Researcher: The target is rubredoxin from Dyella, and the binder is a nanobody.

Target sequence: MTPACADGVLCTCCGRLYEASKGCPSIGIPAGTPWEDIPMNWRCPDCGAGRSSFESVEVIYQKAYCVLAEF

Starting nanobody: QVKLQESGGGLVQPGGSLRLSCASSVPLDYILLMGWYRQAPGKQRELVAGIDIIDRTEYADSVKGRFTISRDDAKNTVFLQMNSLTTEDTAVYYCNALRVFRGEFNQYWGQGTQVTVSS

The two are predicted to dock like this:
């Protein structure tokens, strides 16, 4: 089974999704590029945040669940 | 920052169908989780259905098999198809969006749209 869900990471600065299946071809990242293969100096095309500002969707949901449970 | 505009509510007979729309002022690629909540008079607001940024869906038990949430990225819109409606579905339906922005969770609500199921 192809893990399409496993390729999602989110910029925590602006909320933009990176999906490996789509890449970011407008700035030279071809479709199919795994997150770990993205150059270390790459920045979010929308807000300019570095790679350290990105988190996997899975981790983000764990944090969101804790926040929502408090309400 | 994110504005949500709901439409599609109205009066319908039991057994009928309605489709609610929630248009977002920003692309859905920036919204971690969108969903529909409803509130009937004298009751607490409850989750009806949700869809996330990677198309995973969740439904309240009371609507499973009757309601379907979906998204259209080209229109920046999330839909709720409501079939086999009963009077117990009468409520104000609210669109909700959860966004991660500047490291924080931000939640946004629509104005609500009335759904009335009556013979």

Modeller: All structures and outcomes here are computed predictions, with no measurements behind them.

Researcher: What does the first trial, I54L with D55L, do?

Modeller: Predicted binding is stronger, and this design becomes the template. Both positions lie in CDR2, numbering sequentially along the chain. I54 only grazes the target's L17 and V57, whereas L54 packs against both. L55, like the aspartate before it, finds no lasting partner. Leucine's shape may suit that hydrophobic patch better, but neither mutation is isolated.

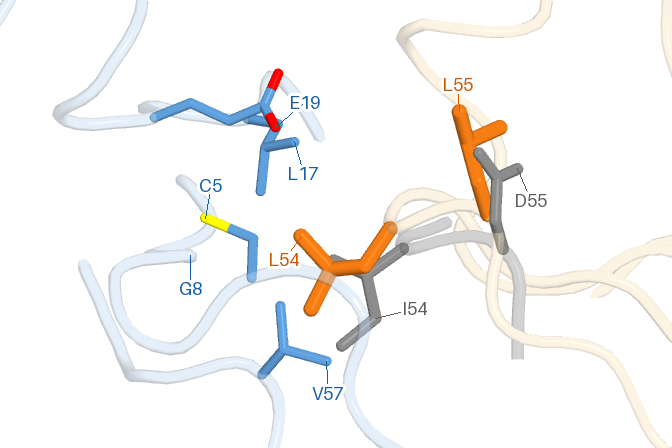
I54L and D55L near target L17, E19 and V57, with old side chains gray, new ones orange and target residues blue. In every panel, a dashed line is a polar contact in that particular model; a bond that most other predictions lack is treated as absent in the text.

Researcher: And E58T, also in CDR2?

Modeller: Computed binding is about the same, so the template stays. The binder's E58 has no steady contact, and threonine merely brushes the target's F71.

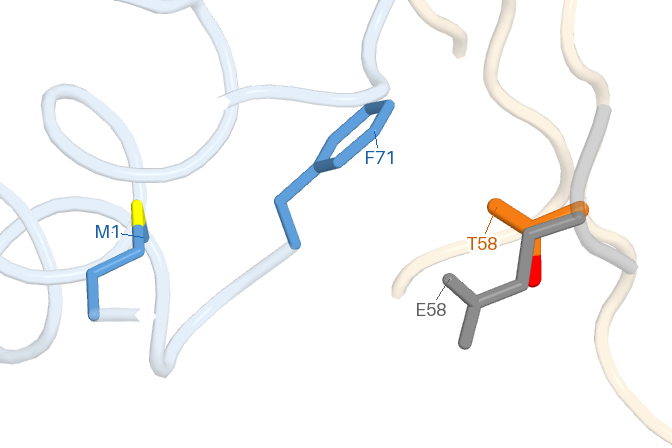
E58T with target M1 and F71.

Researcher: What about an aromatic ring there, E58F?

Modeller: Again, predicted binding hardly moves. The ring finds no partner, and a backbone hydrogen bond between binder V100 and target G15 disappears at no evident cost.

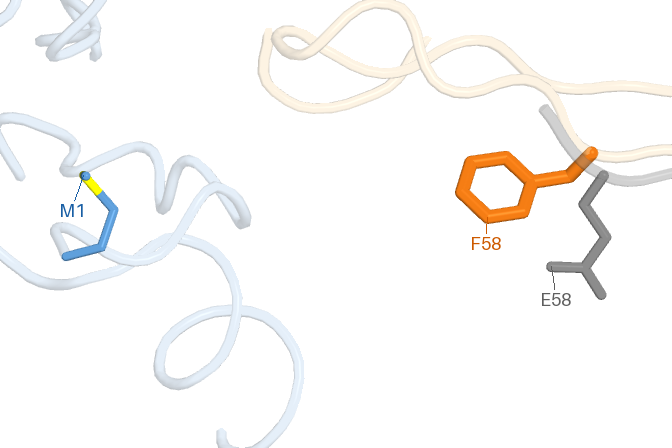
E58F with target M1.

Researcher: How does L54W fare?

Modeller: Computed binding goes down. Leucine rests on the target's L17 and V57, but with tryptophan the pose is too uncertain to read contacts from. The larger ring may simply not fit.

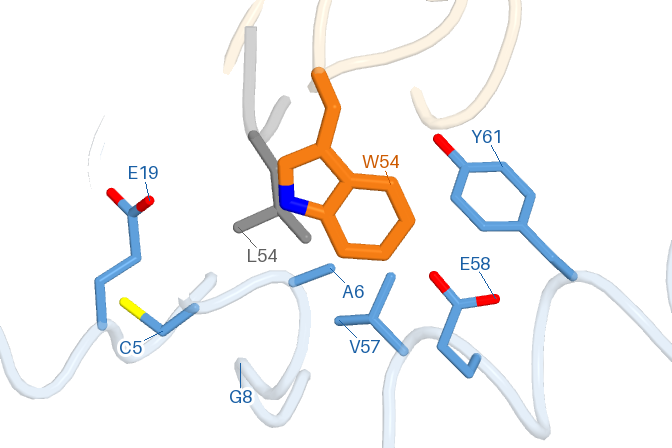
L54W with target residues including E19, V57 and Y61.

Researcher: Next come I53V in CDR2 and G103V in CDR3.

Modeller: The pair gives weaker predicted binding. V53 still packs on target L17, and V103 keeps the backbone hydrogen bond to target T12, so these contacts don't explain the drop. A shorter side chain at 53 or lost glycine flexibility at 103 could be responsible.

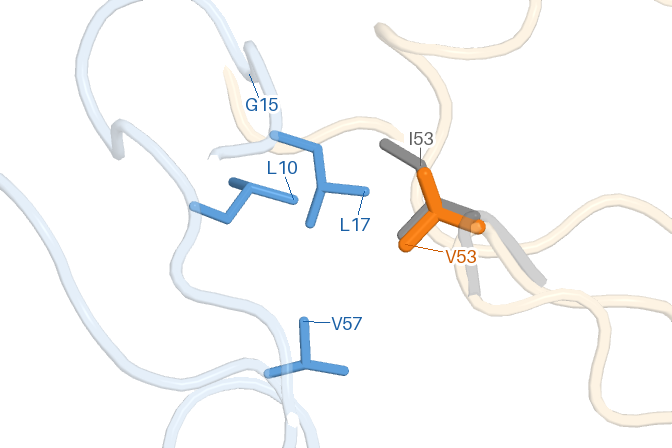
I53V with target L10, G15, L17 and V57.

Researcher: What happens with Y30K, in CDR1?

Modeller: Computed binding goes up, making this the template. Tyrosine lies against the target's C14, R16 and D46, hydrogen bonding to D46. Lysine keeps those neighbours, adds G15 and forms a salt bridge with D46. Pairing opposite charges plausibly outweighs the hydrogen bonds that binder R99 and V100 lose to the target's backbone. Binder L33 also gains packing on target Y61.

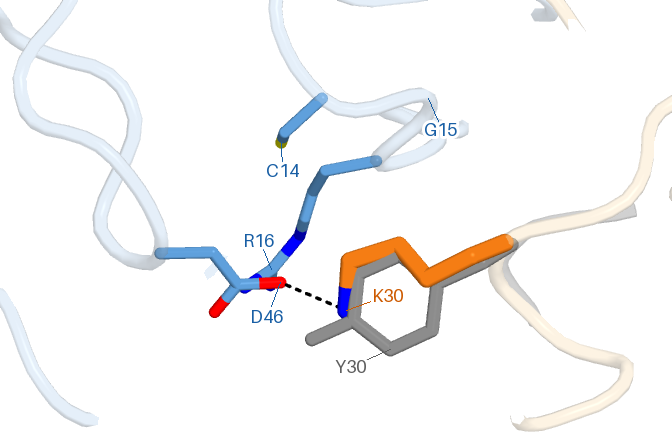
Y30K with target C14, G15, R16 and D46.

Researcher: Take V100L with Q107E, both in CDR3.

Modeller: Predicted binding is weaker. Valine sits on the target's L10 and T12, while leucine gives up L10 and reaches I60. Position 107 only skims target L68 either way. The binder's K30 also loses target G15, and its L33 loses Y61. This trial cannot separate the two mutations.

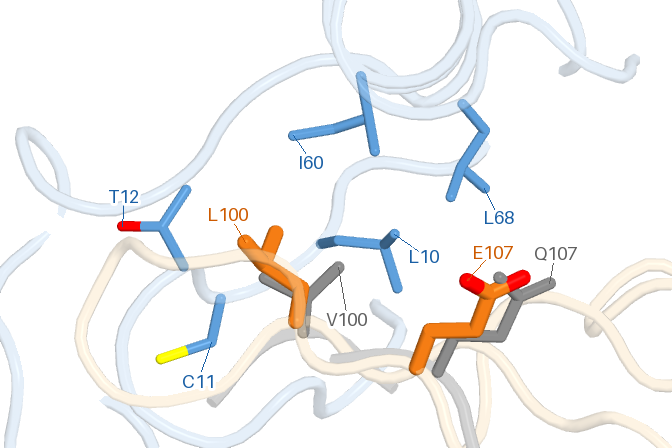
V100L and Q107E with target L10, T12, I60 and L68.

Researcher: And R56S in CDR2 with F101L in CDR3?

Modeller: Down goes computed binding. In the template, R56 forms a salt bridge with the target's E58, which short, neutral serine cannot replace. F101 packs on target C14, whereas leucine only brushes the T12 to C14 loop. Either loss could matter.

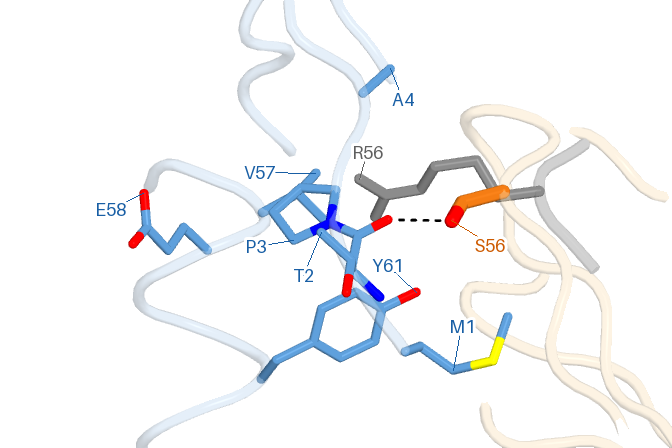
R56S with target residues including V57, E58 and Y61.

Researcher: What of E58T combined with F101A?

Modeller: Predicted binding is essentially unchanged, so neither is kept. Binder T58 has no steady partner, and alanine gives up the ring's packing on target C14. The binder's L32 and V100 gain hydrophobic contacts, which may compensate, but F101 looks dispensable.

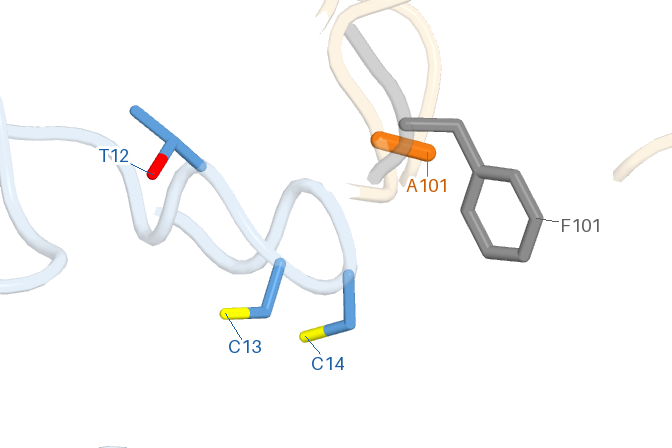
F101A with target T12, C13 and C14.

Researcher: How about D52S in CDR2 with R102K in CDR3?

Modeller: Together they weaken predicted binding. Serine preserves aspartate's hydrogen bond to target Y61 and adds packing there. Lysine retains the backbone hydrogen bonds to target T12 and C13. Nothing in these contacts accounts for the decline.

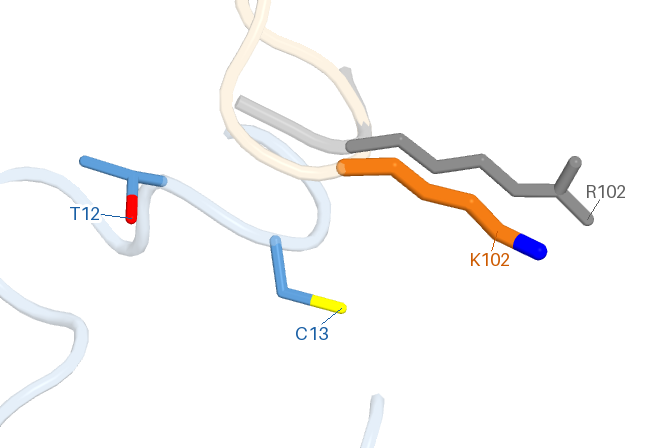
R102K with target T12 and C13.

Researcher: Then R56K with F101L?

Modeller: Computed binding goes down. Lysine keeps the positive charge but not the salt bridge to target E58, and L101 again barely reaches the target loop. Since alanine at 101 is tolerated, losing the arginine is the likelier cause.

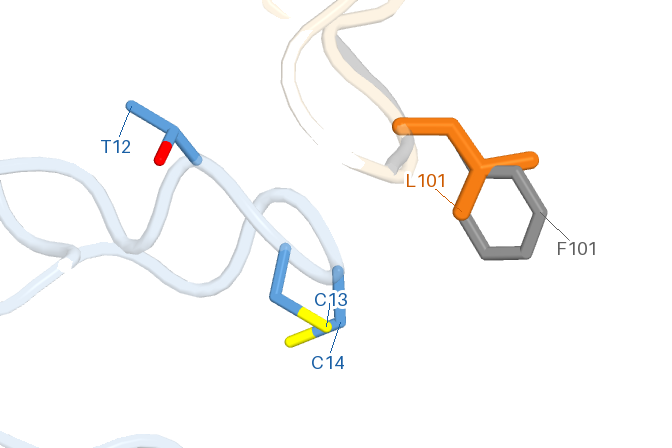
F101L with target T12, C13 and C14.

Researcher: What do V100L and F101A do together?

Modeller: The result is weaker predicted binding. L100 touches the target's L10, T12 and I60, while A101 loses the packing on C14. F101A is harmless alongside E58T, so suspicion falls on V100L despite its added contact.

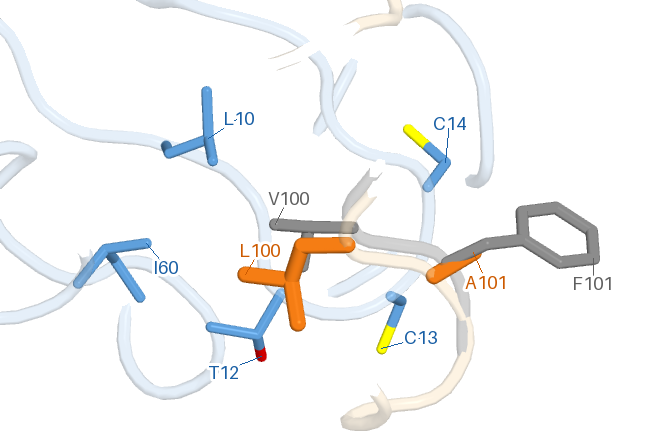
V100L and F101A with target L10, T12, C14 and I60.

Researcher: And E58D with F101A?

Modeller: Computed binding holds roughly level, and the template stands. The shorter acid at binder position 58 finds no partner either, and alanine only grazes the target loop. This again suggests that the ring at 101 contributes little.

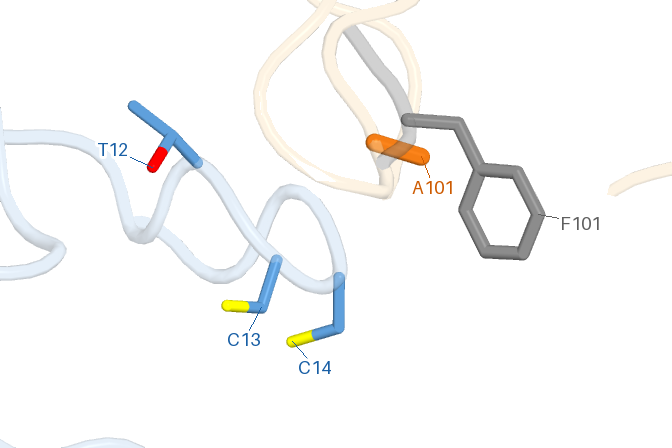
F101A with target T12, C13 and C14.

Researcher: What does R56H do alone?

Modeller: Predicted binding is weaker. Histidine, shorter and mostly uncharged, loses the salt bridge to target E58. This single mutation shows that the position matters. With serine and lysine also missing the bridge, arginine's reach and broad charged tip seem to be what suits it.

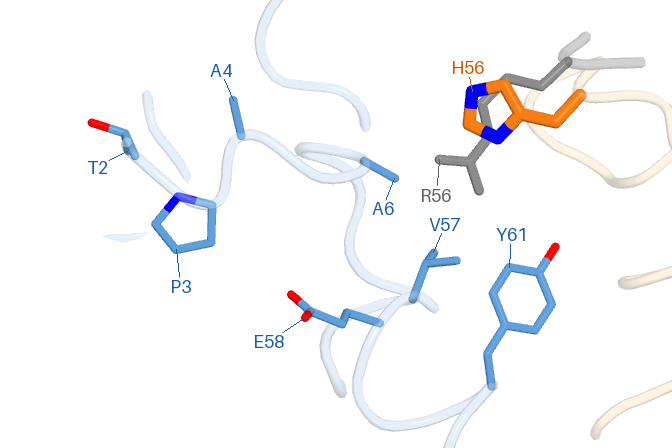
R56H with target residues including V57, E58 and Y61.

Researcher: Next is D52E with R102K.

Modeller: Computed binding goes down. The longer glutamate packs on target Y61 but moves its hydrogen bond to Y65, and binder K30 loses its packing on target C14 and R16. K102 keeps its backbone bonds. R102K appears in both weaker pairs involving position 52, so it could be the common cause, but it is never isolated.

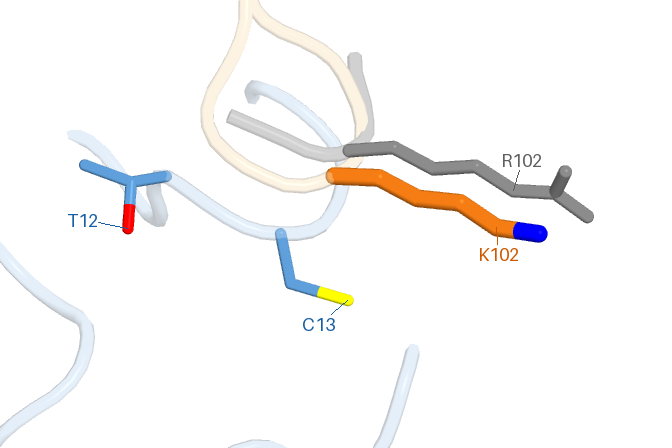
R102K with target T12 and C13.

Researcher: And E58T alone, on the present template?

Modeller: There is no real change in predicted binding. Neither glutamate nor threonine at this binder position engages the target steadily, and the other contacts stay put.

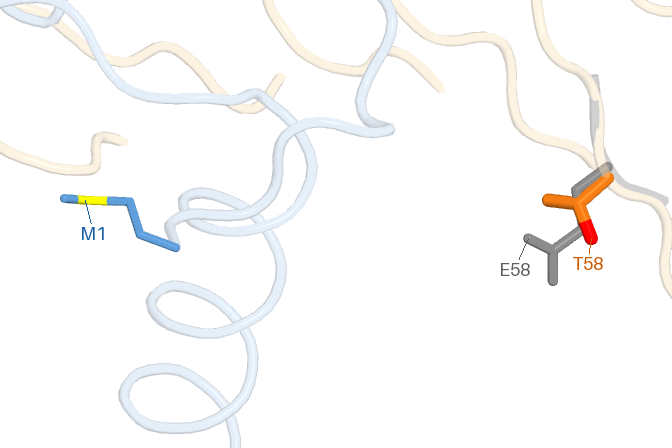
E58T with target M1.

Researcher: What about V100L by itself?

Modeller: It makes predicted binding weaker. Leucine keeps the target's L10 and T12 and adds I60, but binder K30 loses target G15 and binder L33 loses Y61. All the V100L designs fare worse, so the extra bulk may disturb how the binder sits. Touching more residues need not mean fitting better.

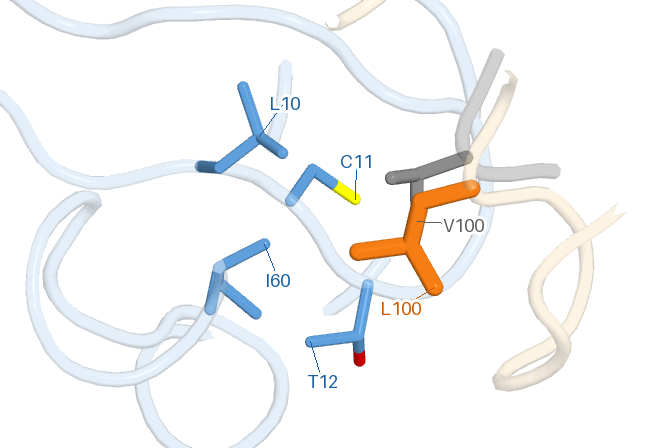
V100L with target L10, T12 and I60.

Researcher: How does E58T fare with L98S, in CDR3?

Modeller: Computed binding goes up, and both mutations enter the template. Binder T58 now packs on target F71. L98 only grazes target A64, and serine makes no steady contact. The gain comes even though binder L33 loses target Y61 and binder F105 loses I60 and K63. E58T alone is neutral, so L98S or the combination appears responsible. Perhaps the smaller residue lets the binder settle differently.

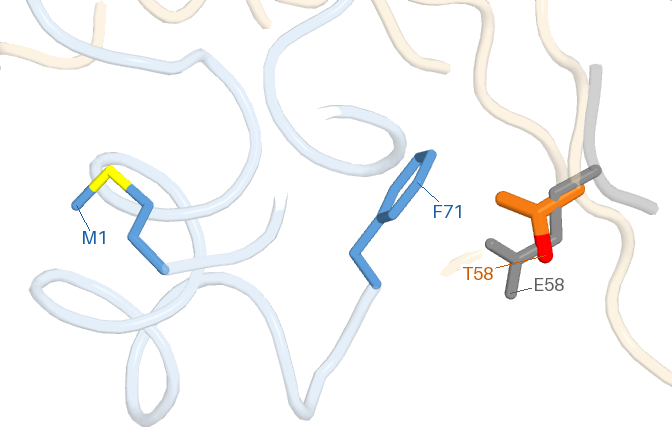
E58T with target M1 and F71.

Researcher: And I51L in CDR2 with F101L?

Modeller: Predicted binding stays about where it is, so neither is adopted. Position 51 has no steady target contact with either side chain, and leucine at 101 now packs on target C14, as phenylalanine does.

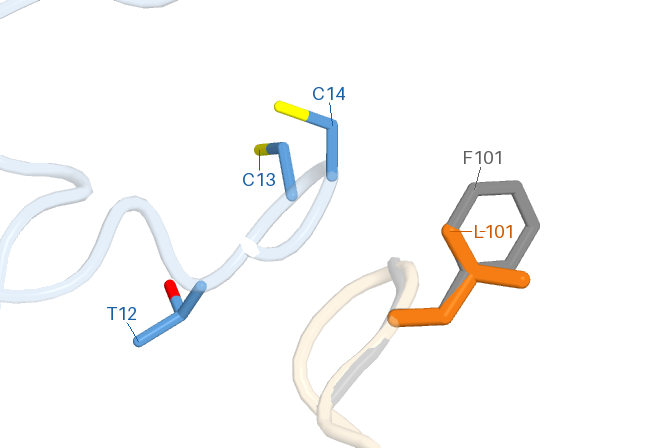
F101L with target T12, C13 and C14.

Researcher: Which design comes out best overall?

Modeller: The one carrying Y30K, I54L, D55L, E58T and L98S. Its predicted binding is far stronger than the starting nanobody's, though the modelled interface is only moderately confident.

Final nanobody: QVKLQESGGGLVQPGGSLRLSCASSVPLDKILLMGWYRQAPGKQRELVAGIDILLRTTYADSVKGRFTISRDDAKNTVFLQMNSLTTEDTAVYYCNASRVFRGEFNQYWGQGTQVTVSS

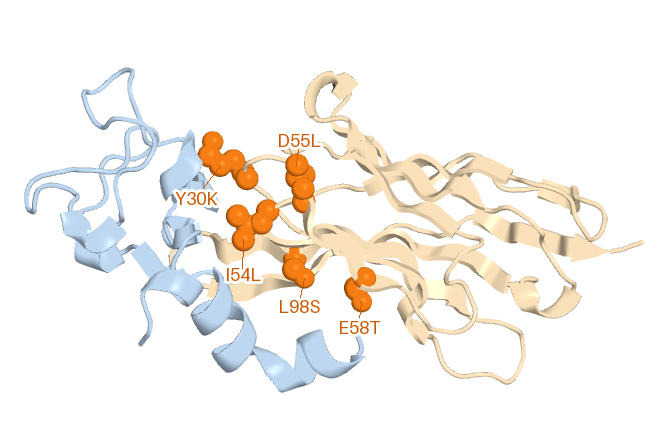
The whole final complex, with the target pale blue, the binder pale orange and side chains that differ from the start as orange spheres.

Researcher: So what does this target want from a binder?

Modeller: The predictions favor positive charges facing two of its acids: lysine at binder position 30 for target D46, and arginine at 56 for target E58. Between them, they favor medium-sized hydrophobic side chains, with I53 and L54 on target L17, and L54 and L32 on V57. The binder's D52 hydrogen bonds to target Y61.

In CDR3, a compact valine at 100 suits the target's L10 and T12, while R102 and G103 hold the T12 and C13 loop through backbone hydrogen bonds. Serine at 98 is favored together with threonine at 58, which meets target F71. Position 101 tolerates smaller side chains.

The predictions argue against tryptophan at 54, leucine at 100 and replacing R56, even with lysine. Changes at 52, 53, 102, 103 and 107 also call for caution, although they accompany weaker predicted binding only in pairs.